Designing an antibody Fv against a DUF6455 protein

The target was a DUF6455 domain-containing protein from Yoonia sediminilitoris: MKPMGEPRKHYWQVLKMANATGTPLQAAFEDGDLGSADFADLITKCQRCPQPEKCSVILDRVRKLPDTPDFCPNRETYARLRRQA

The starting antibody, numbered sequentially along each chain, was: VH: EVKLLESGGGLVQPGGSQKLSCAASGFKFLIFIDSWVRQAPGKGLEWIGEIIVFNLYINYTPSLKDKFIISRDNAKNTLYLQMSKVRSEDTALYYCARRVSLDTIYWGQGTTLTVSS VL: DIVMTQAAFSNPVTLGTSASISCRSSKSLVEDDGYVALYWYLQKPGQSPQLLIYQGSNRASGVPDRFSSSGSGTDFTLRISRVEAEDVGVYYCAQDLDDRYTFGGGTKLEIK

Here is the predicted structure of the unmutated complex.
């Protein structure tokens, strides 16, 4: 199975989506709600995104999203982290 | 105040080994990319490699991959570069860098490795 | 691997005028999803490098708006308007595709 994307590129996509959706990744790390393995899982899931081009177009056009797009493999994790904040 | 401090340089014999360190202090960010970049005397910058997620994703310049090992001690907030079988072309100033956001990279002052004949 | 090519020297410029520094990549740095994998760095004499431009044309934190980057595909240009003495140094382009980070050879900005 071919990889869908590069870890560094998807590292930045995770951070961009978290910022756009108001997901507090830094605070989650500080509070213990997100560990290093959990963060690596966000990247791995983002690498398997079914619509990476659509994701990039959305994130280039808007600074804020009301919620994580339905296609995003990390949407449930981002929602959980926002609730725990 | 944030600071990156490289150490471990000096004089080493060809074929030898050396371990460089980069101690990070004052950082509030827990999400970052750490990198090693070197600069031979009178030459340009050469990226060696990076650690993206603690010790989980490590990338290297391909020609250096079997020669250099990048690692990090998260408890000491210290980045390492283990070099083996060094040659004269490895003589350089070695920088560490920490990218904490899209628009912000911190650099150390560098530590010099000299490989003598 | 992607090769980043720069001339070693810019044409010398007069203080207060504009300078341009060119960079060419052996492969397009613009991906299908709109990502632009281009970076610019300045290394002032005796100093560590500093980031000027990231991911195409975005200025890094604290970089004045007289620095800008333009171009497409494989050809990119850093423009410096109203060149100041503190702009002296070596300018590097770089790319971050394919789990690599490749610098160009650097271009030294010279003042007349």
């Amino acid at each position: 199975m071919k990889p869908m994307g590069e870890p560094r590129k998807h590292y930045w996509q995770v951070l961009k989506m978290a910022n756009a959706t108001g997901t507090p990744l830094q605070a989650a790390f500080e509070d213990g709600d997100l560990g290093s393995a959990d963060f690596a899982d966000l990247i791995t899931k983002c690498q398997r995104c079914p619509q990476p081009e659509k994701c990039s177009v959305i994130l280039d056009r808007v600074r804020k999203l009301p919620d994580t797009p339905d296609f995003c493999p990390n949407r449930e994790t981002y929602a959980r982290l926002r609730r725990q904040a | 105040e944030v600071k990156l401090l490289e150490s471990g340089g000096g004089l080493v014999q060809p074929g030898g080994s050396q371990k460089l360190s980069c101690a990070a202090s004052g950082f509030k960010f827990l999400i970052f990319i750490d990198s090693w970049v070197r600069q031979a005397p009178g030459k340009g910058l050469e990226w060696i490699g990076e650690i993206i997620v603690f010790n989980l994703y490590i990338n290297y310049t391909p020609s250096l991959k079997d020669k250099f090992i990048i690692s990090r001690d998260n408890a000491k907030n210290t980045l390492y570069l283990q070099m083996s079988k060094v040659r004269s072309e490895d003589t350089a100033l070695y920088y560490c860098a920490r990218r904490v956001s899209l628009d912000t990279i911190y650099w150390g002052q560098g530590t010099t490795l000299t490989v003598s004949s | 691997d992607i090769v980043m090519t720069q001339a070693a020297f810019s044409n010398p410029v007069t203080l207060g005028t504009s300078a341009s520094i060119s960079c060419r990549s052996s492969k397009s740095l613009v991906e299908d999803d709109g990502y632009v994998a281009l970076y610019w760095y300045l290394q002032k004499p005796g100093q560590s490098p500093q980031l000027l431009i990231y991911q195409g044309s975005n200025r890094a934190s604290g970089v004045p708006d007289r620095f800008s980057s333009s171009g497409s595909g494989t050809d990119f240009t850093l423009r410096i308007s109203r060149v100041e003495a503190e702009d002296v140094g070596v300018y590097y382009c770089a790319q971050d595709l394919d789990d690599r980070y490749t610098f160009g050879g650097g271009t030294k900005l010279e003042i007349k």

The site was mostly helical. The binder's heavy-chain loops covered a largely nonpolar patch around target Tyr11, Trp12, Phe29 and Phe39, while its light-chain loops faced target Glu6, Arg8 and Lys9. Every structure and outcome here was computed, and none was measured in an assay. Each round changed the best design so far, called the baseline.

Round 1 tried heavy-chain Tyr57Gln. The tyrosine lay against target Pro7, Ala40 and Ile43 and hydrogen-bonded to Thr44. The Tyr57Gln form was predicted to grip the target far less tightly and was dropped. The model could not place it reliably, so its contacts were unknown, but glutamine probably could not replace the ring's broad nonpolar surface.

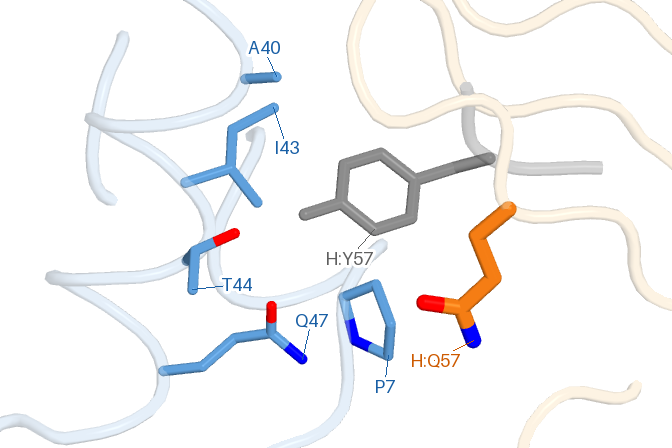
Heavy-chain Tyr57Gln near target Pro7, Ala40, Ile43 and Thr44, with the old side chain gray, the new one orange and target residues blue. The close-ups each come from a single predicted structure, whose polar contacts are dashed; the text follows the consensus of the predictions, so the two can differ.

Round 2 made heavy-chain Val53Gln, at a valine resting on target Phe39. This binder was a comparable hit in the prediction, and the baseline stayed. Glutamine only grazed target Tyr11, Phe29 and Phe39, suggesting that the valine's contact was not essential.

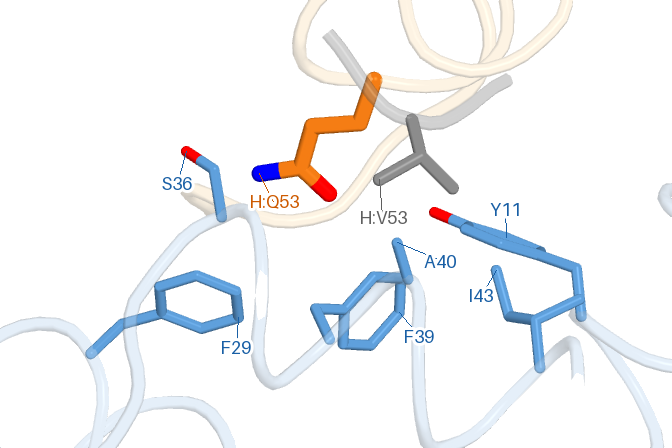
Heavy-chain Val53Gln near target Tyr11, Phe29 and Phe39.

Round 3 tested light-chain Asp96Lys, where the aspartate made a backbone hydrogen bond to target Arg8. Predicted binding deteriorated sharply, and the change was discarded. No trustworthy pose emerged. A likely cause was repulsion from swapping a negative charge for a positive one beside an arginine.

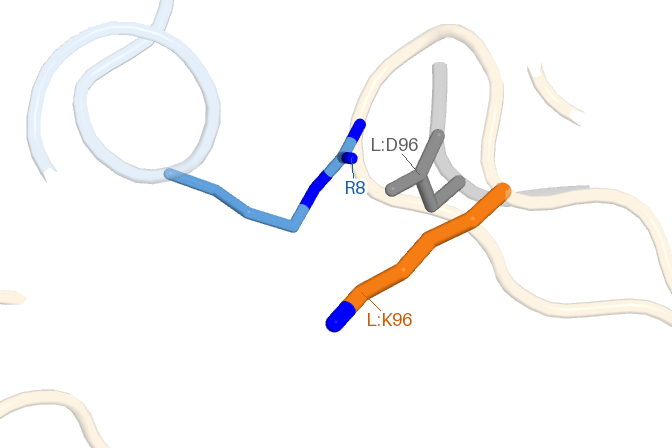
Light-chain Asp96Lys near target Arg8.

Round 4 introduced light-chain Asp98Arg. The aspartate made a backbone hydrogen bond to target Glu6, which put two negative charges close together. The variant was the stronger binder in the model and became the baseline. Arginine kept the backbone bond and added a salt bridge to Glu6, so relief of the repulsion probably helped.

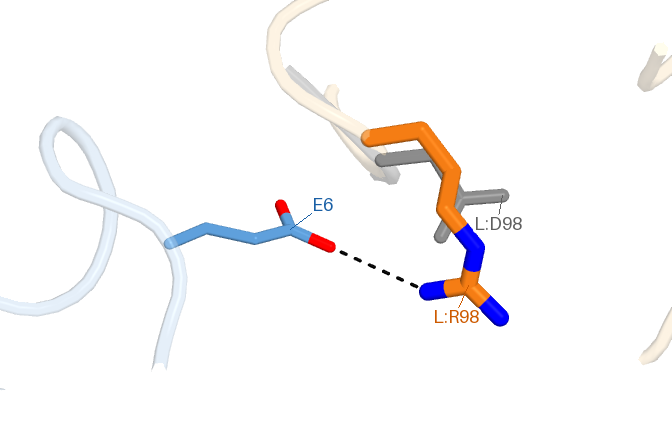
Light-chain Asp98Arg near target Glu6.

Round 5 made heavy-chain Arg99Gln, at an arginine lying against target Trp12. What this did to predicted binding was strengthen it greatly, and it was carried forward. Glutamine still touched Trp12, while heavy-chain Ile31 gained a backbone hydrogen bond to target Gln26 and other contacts came and went. The contacts alone did not explain so large a gain. Perhaps a neutral residue better suited a helix bearing target Arg8, Lys9 and Lys16.

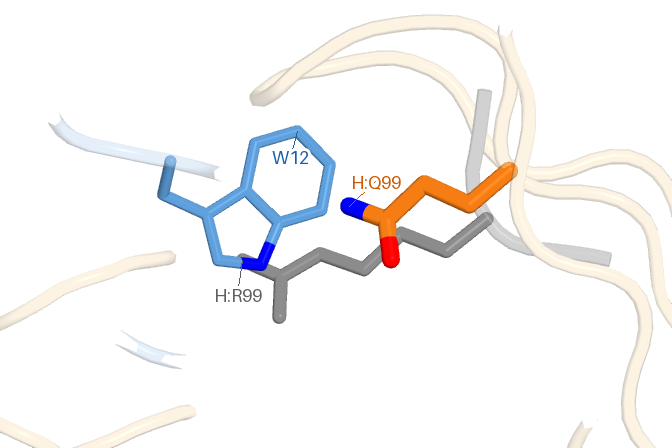
Heavy-chain Arg99Gln near target Trp12.

Round 6 combined heavy-chain Phe29Gln/Phe54Leu. The binder's Phe29 touched target Gln26, and its Phe54 touched target Phe29. The variant was predicted to be a better binder than the baseline and replaced it. Both new residues kept the same partners, leaving the gain unexplained and its source uncertain. Neither contact seemed to require a ring.

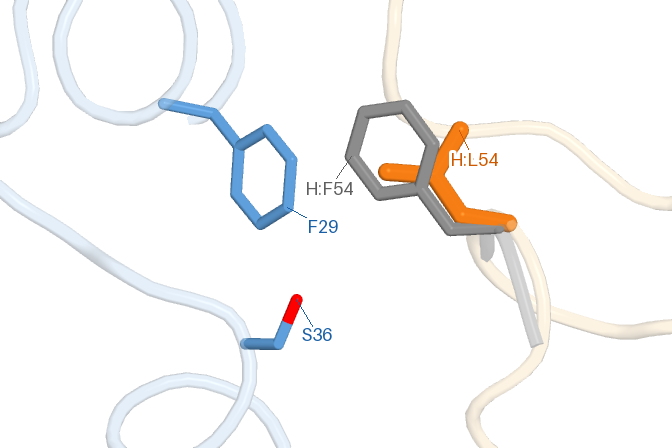
Heavy-chain Phe54Leu near target Phe29 and Ser36.

Round 7 tried heavy-chain Ile31Ser. The isoleucine nestled among target Tyr11, Leu25, Gln26, Phe29 and Phe39, with its backbone bonded to Gln26. The Ile31Ser form gripped less tightly in the model and was set aside. Serine kept the backbone bond and the Phe39 contact and hydrogen-bonded to Tyr11, but lost the other packing. A new polar bond apparently could not make up for an underfilled hydrophobic pocket.

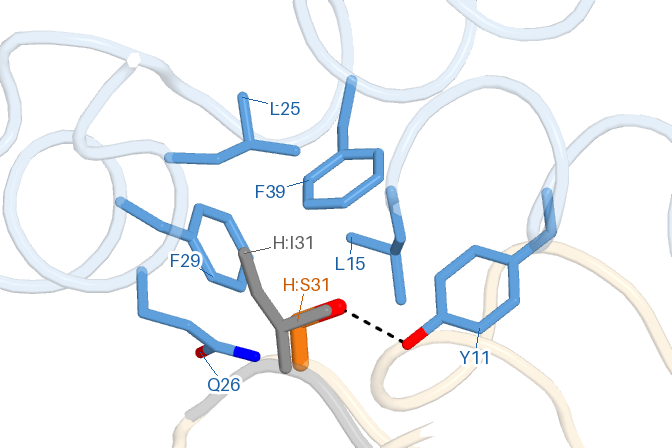
Heavy-chain Ile31Ser among target Tyr11, Leu25, Gln26, Phe29 and Phe39.

Round 8 tested heavy-chain Ile52Gly, at a residue packed against target Arg8 and Tyr11. This binder was a far weaker predicted hit, so isoleucine stayed. Glycine made no lasting contact, and heavy-chain Ile31 and Val53 lost touch with target Phe29. Removing the side chain probably left a gap and loosened the surrounding loops.

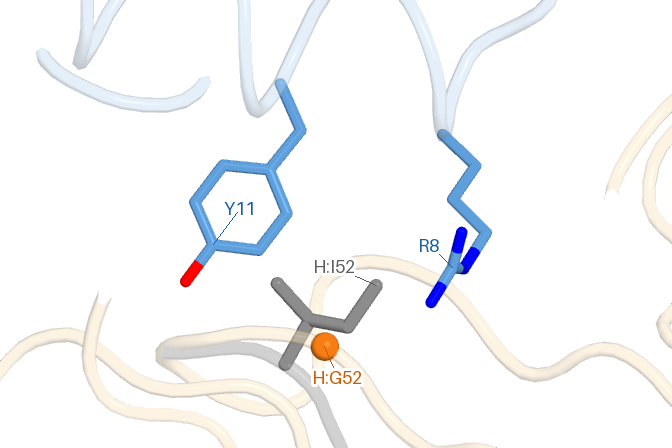
Heavy-chain Ile52Gly near target Arg8 and Tyr11.

Round 9 joined heavy-chain Asn55Leu with light-chain Tyr35Phe/Arg100His. Asn55 had no regular partner, Tyr35 lay against target Lys9, and Arg100 brushed target Arg8. Computed binding deteriorated, and all three were dropped. Leu55 reached target Phe39, Ala40 and Ile43, Phe35 kept Lys9, and His100 made no stable contact. However, heavy-chain Ile31 lost its bond to target Gln26 and its contact with target Phe29, so the new packing may have come at the pocket's expense.

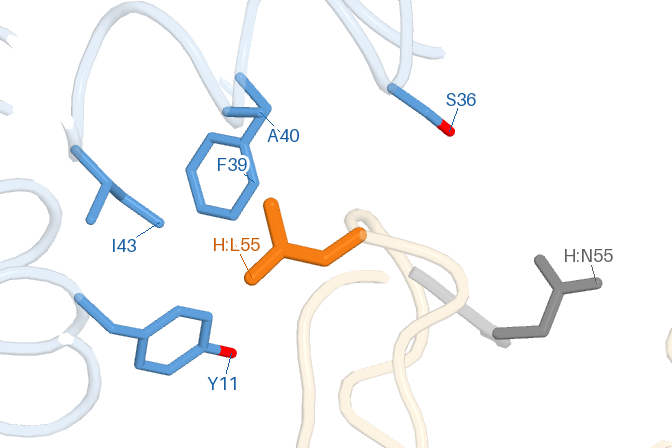
Heavy-chain Asn55Leu near target Phe39, Ala40 and Ile43, with the old binder superimposed on the new pose.

Round 10 brought together heavy-chain Leu30Thr/Leu56Met and light-chain Gln55Glu. Leu30 touched target Phe29 and Glu30 and made a backbone bond to Gln26, Leu56 touched target Phe39 and Ala40, and Gln55 hydrogen-bonded to target Lys16. The variant was much the weaker binder in the prediction and was not kept. Met56 retained its partners, and Glu55 formed a salt bridge to Lys16. Thr30 added a hydrogen bond to Gln26 but left Phe29 and Glu30, while heavy-chain Tyr57 lost target Ile43. Lost packing may have outweighed the polar gains, though no change was isolated.

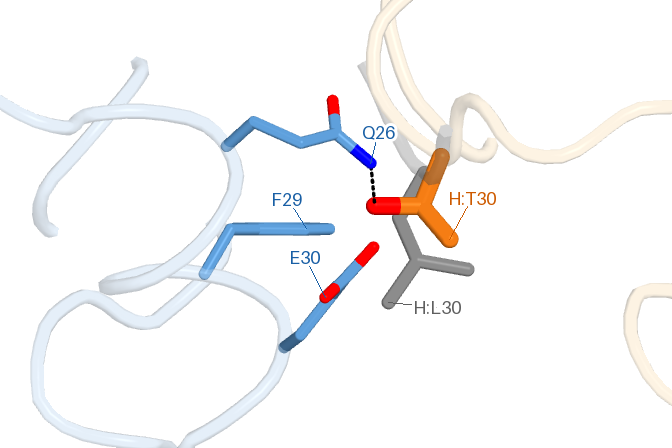
Heavy-chain Leu30Thr near target Gln26, Phe29 and Glu30.

Round 11 paired heavy-chain Ile31Phe, in the hydrophobic pocket, with light-chain Tyr35Phe, beside target Lys9. Their predicted effect was to weaken binding, and the baseline stood. Phe31 reached target Leu15 but lost the Tyr11 contact and the backbone bond to Gln26. Phe35 added target Gln13 and Ser56. The ring may have fitted the pocket poorly, but either change could have been responsible.

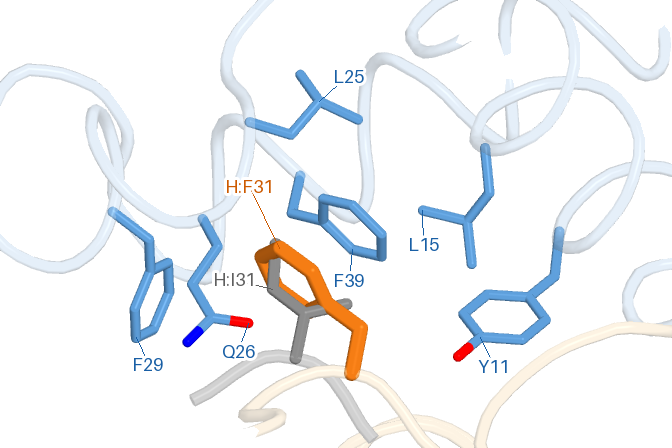
Heavy-chain Ile31Phe among target Tyr11, Leu15, Leu25, Gln26, Phe29 and Phe39.

Round 12 made light-chain Asp33Glu/Arg98Ser. Asp33 formed a salt bridge with target Lys9, touched Pro52 and Glu53, and made a backbone bond to Ser56. Arg98 showed only its backbone bond to target Glu6 in this baseline. The variant was predicted to be about as good a binder as the baseline, which was retained. Glu33 moved to target Val57, and light-chain Asp32 took up a bridge to Lys9. Ser98 kept the backbone bond, hinting that shedding the acid in round 4 mattered more than gaining arginine.

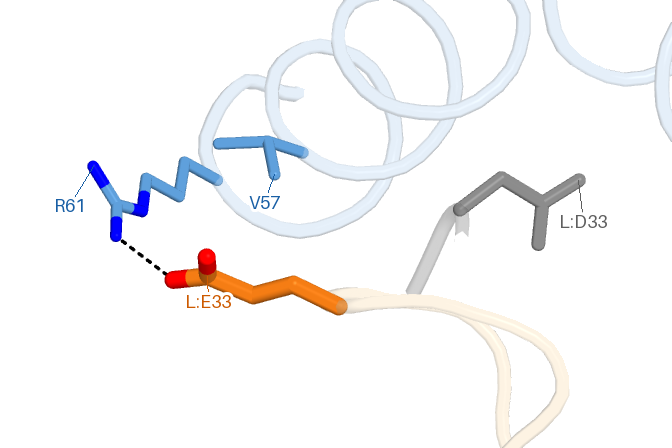
Light-chain Asp33Glu near target Val57 and Arg61, with the old binder superimposed on the new pose.

Round 13 tried heavy-chain Tyr57Val, where the ring now rested on target Pro7 and Ile43. The Tyr57Val form was computed to grip less tightly and was discarded. Valine made no consistent contact. Together with the glutamine result, this suggested that the position needed reach as well as nonpolar surface.

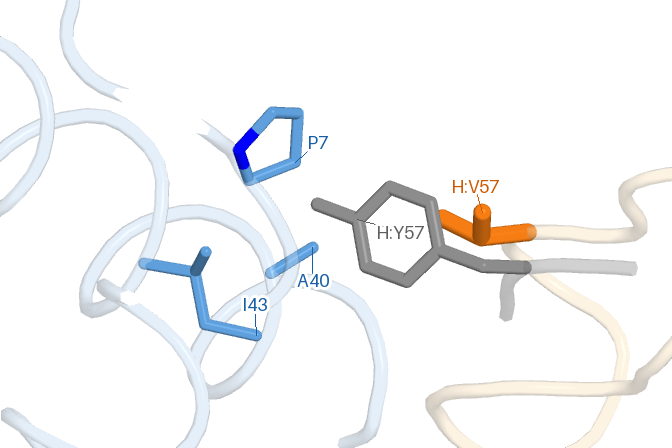
Heavy-chain Tyr57Val near target Pro7, Ala40 and Ile43.

Round 14 combined heavy-chain Leu30Val with light-chain Asp33Glu/Ala37Asn. Leu30 met target Gln26, Phe29 and Glu30, Asp33 met target Lys9, Pro52, Glu53 and Ser56, and Ala37 had no regular partner. This binder was a stronger predicted hit and became the baseline. Val30 kept the leucine's contacts, unlike the similarly shaped but polar threonine, and Asn37 stayed off the target. Glu33 touched target Val57 and formed a salt bridge with Arg61, while light-chain Asp32 replaced Glu31 as a partner of Lys9. The Arg61 bridge may have helped, but Asp33Glu had not produced it in round 12 and could not take sole credit.

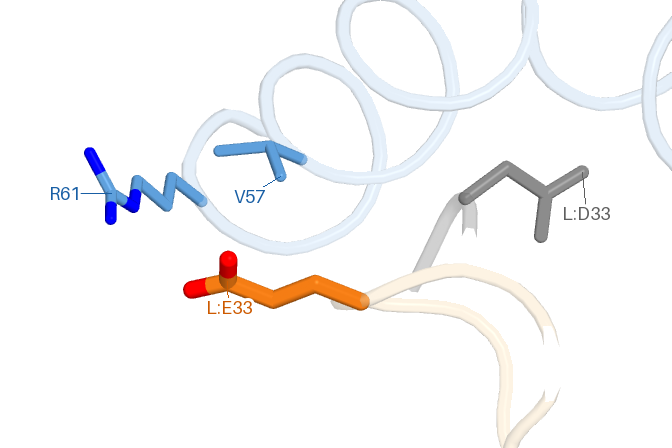
Light-chain Asp33Glu near target Val57 and Arg61, with the old binder superimposed on the new pose.

Round 15 paired heavy-chain Ile31Trp, in the pocket, with light-chain Asp32Phe. Asp32 formed a salt bridge with target Lys9 and sat against the like-charged Glu53. Modelled binding deteriorated, so neither was kept. Trp31 hydrogen-bonded to the backbone of target Leu25 and reached Leu34 and Ser36, but left Tyr11 and Gln26. Phe32 touched target Pro52, Glu53 and Ser56 and could form no salt bridge. Either excess bulk or the lost charge could have explained the decline.

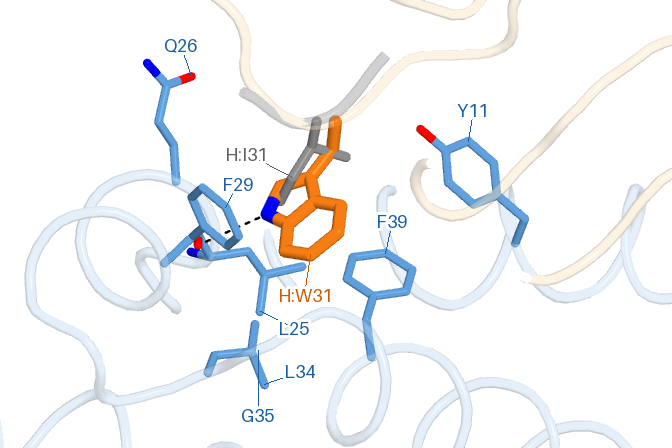
Heavy-chain Ile31Trp among target Tyr11, Leu25, Gln26, Phe29, Leu34 and Phe39.

Round 16 made heavy-chain Ile31Lys/Ile52Leu/Leu54Asp. Ile31 filled the pocket, Ile52 touched target Arg8 and Tyr11, and Leu54 touched target Phe29. The variant was predicted to be by far the weaker binder and was dropped. The pose shifted: Lys31 kept only target Phe29 and Phe39, Leu52 kept only Tyr11, and Asp54 merely grazed Ser36. Placing two charges on a nonpolar patch was probably costly, though the effects could not be separated.

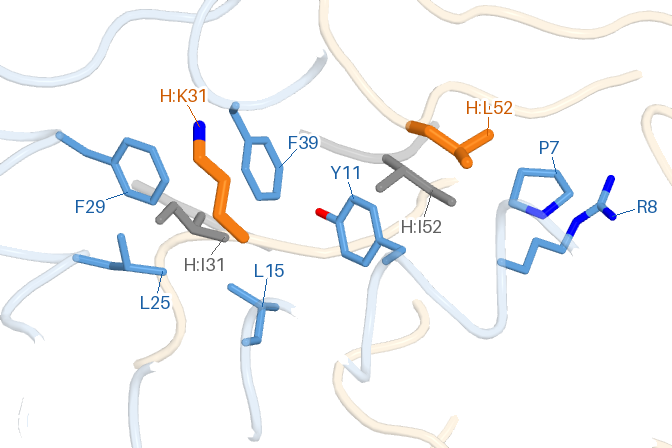
Heavy-chain Ile31Lys/Ile52Leu near target Arg8, Tyr11, Leu25, Phe29 and Phe39.

Round 17 joined heavy-chain Ile31Leu/Leu56Val with light-chain Leu97Gly. Ile31 occupied the pocket, Leu56 lay on target Ser36, Phe39 and Ala40, and Leu97 brushed target Glu6. What these did to predicted binding was weaken it, and the baseline remained. Leu31 lost target Tyr11, Val56 kept only Ala40, and Gly97 still skimmed Glu6, while light-chain Arg98 lost its salt bridge. Several small losses may have added up.

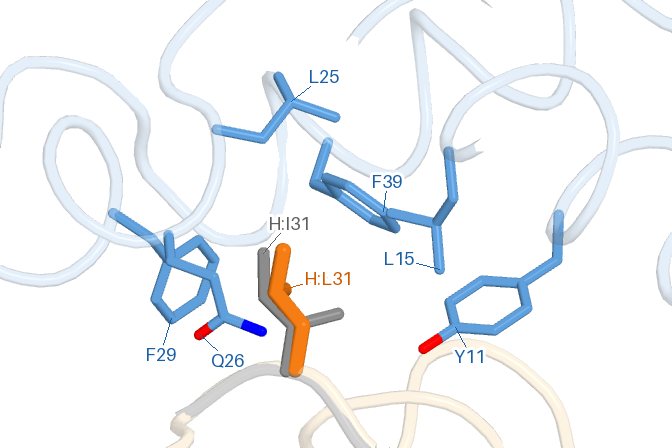
Heavy-chain Ile31Leu among target Tyr11, Leu25, Gln26, Phe29 and Phe39.

The best design came from round 14. It carried heavy-chain Phe29Gln/Leu30Val/Phe54Leu/Arg99Gln and light-chain Asp33Glu/Ala37Asn/Asp98Arg, had a confidently modelled interface, and was predicted to bind far better than the start.

Its sequence was: VH: EVKLLESGGGLVQPGGSQKLSCAASGFKQVIFIDSWVRQAPGKGLEWIGEIIVLNLYINYTPSLKDKFIISRDNAKNTLYLQMSKVRSEDTALYYCARQVSLDTIYWGQGTTLTVSS VL: DIVMTQAAFSNPVTLGTSASISCRSSKSLVEDEGYVNLYWYLQKPGQSPQLLIYQGSNRASGVPDRFSSSGSGTDFTLRISRVEAEDVGVYYCAQDLRDRYTFGGGTKLEIK

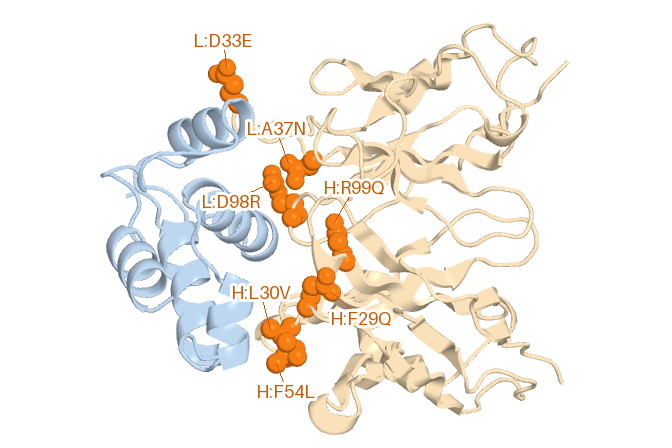
The whole final complex, with the target pale blue, the binder pale orange and side chains that differ from the start shown as orange spheres.

The predictions favored a closely fitted hydrophobic core on the heavy chain. They preferred isoleucine at 31 among target Tyr11, Leu25, Phe29 and Phe39, isoleucine at 52 against Arg8 and Tyr11, and tyrosine at 57 across Pro7 and Ile43. Every variant replacing one of these fared worse, although most replacements at 31 came with other changes. Aliphatic residues at heavy-chain 30, 54 and 56 completed the patch, and neutral glutamine at 99 was strongly preferred to arginine beside target Trp12.

Around that core, the predictions favored complementary charge: acids at heavy-chain 50 and light-chain 96 for target Arg8, at light-chain 32 for Lys9 and, more tentatively, at light-chain 33 for Arg61. Light-chain 98, beside target Glu6, did better without an acid. The things to avoid were a positive charge at light-chain 96, charges on the nonpolar patch, shortened core side chains, and new contacts gained at the cost of existing packing.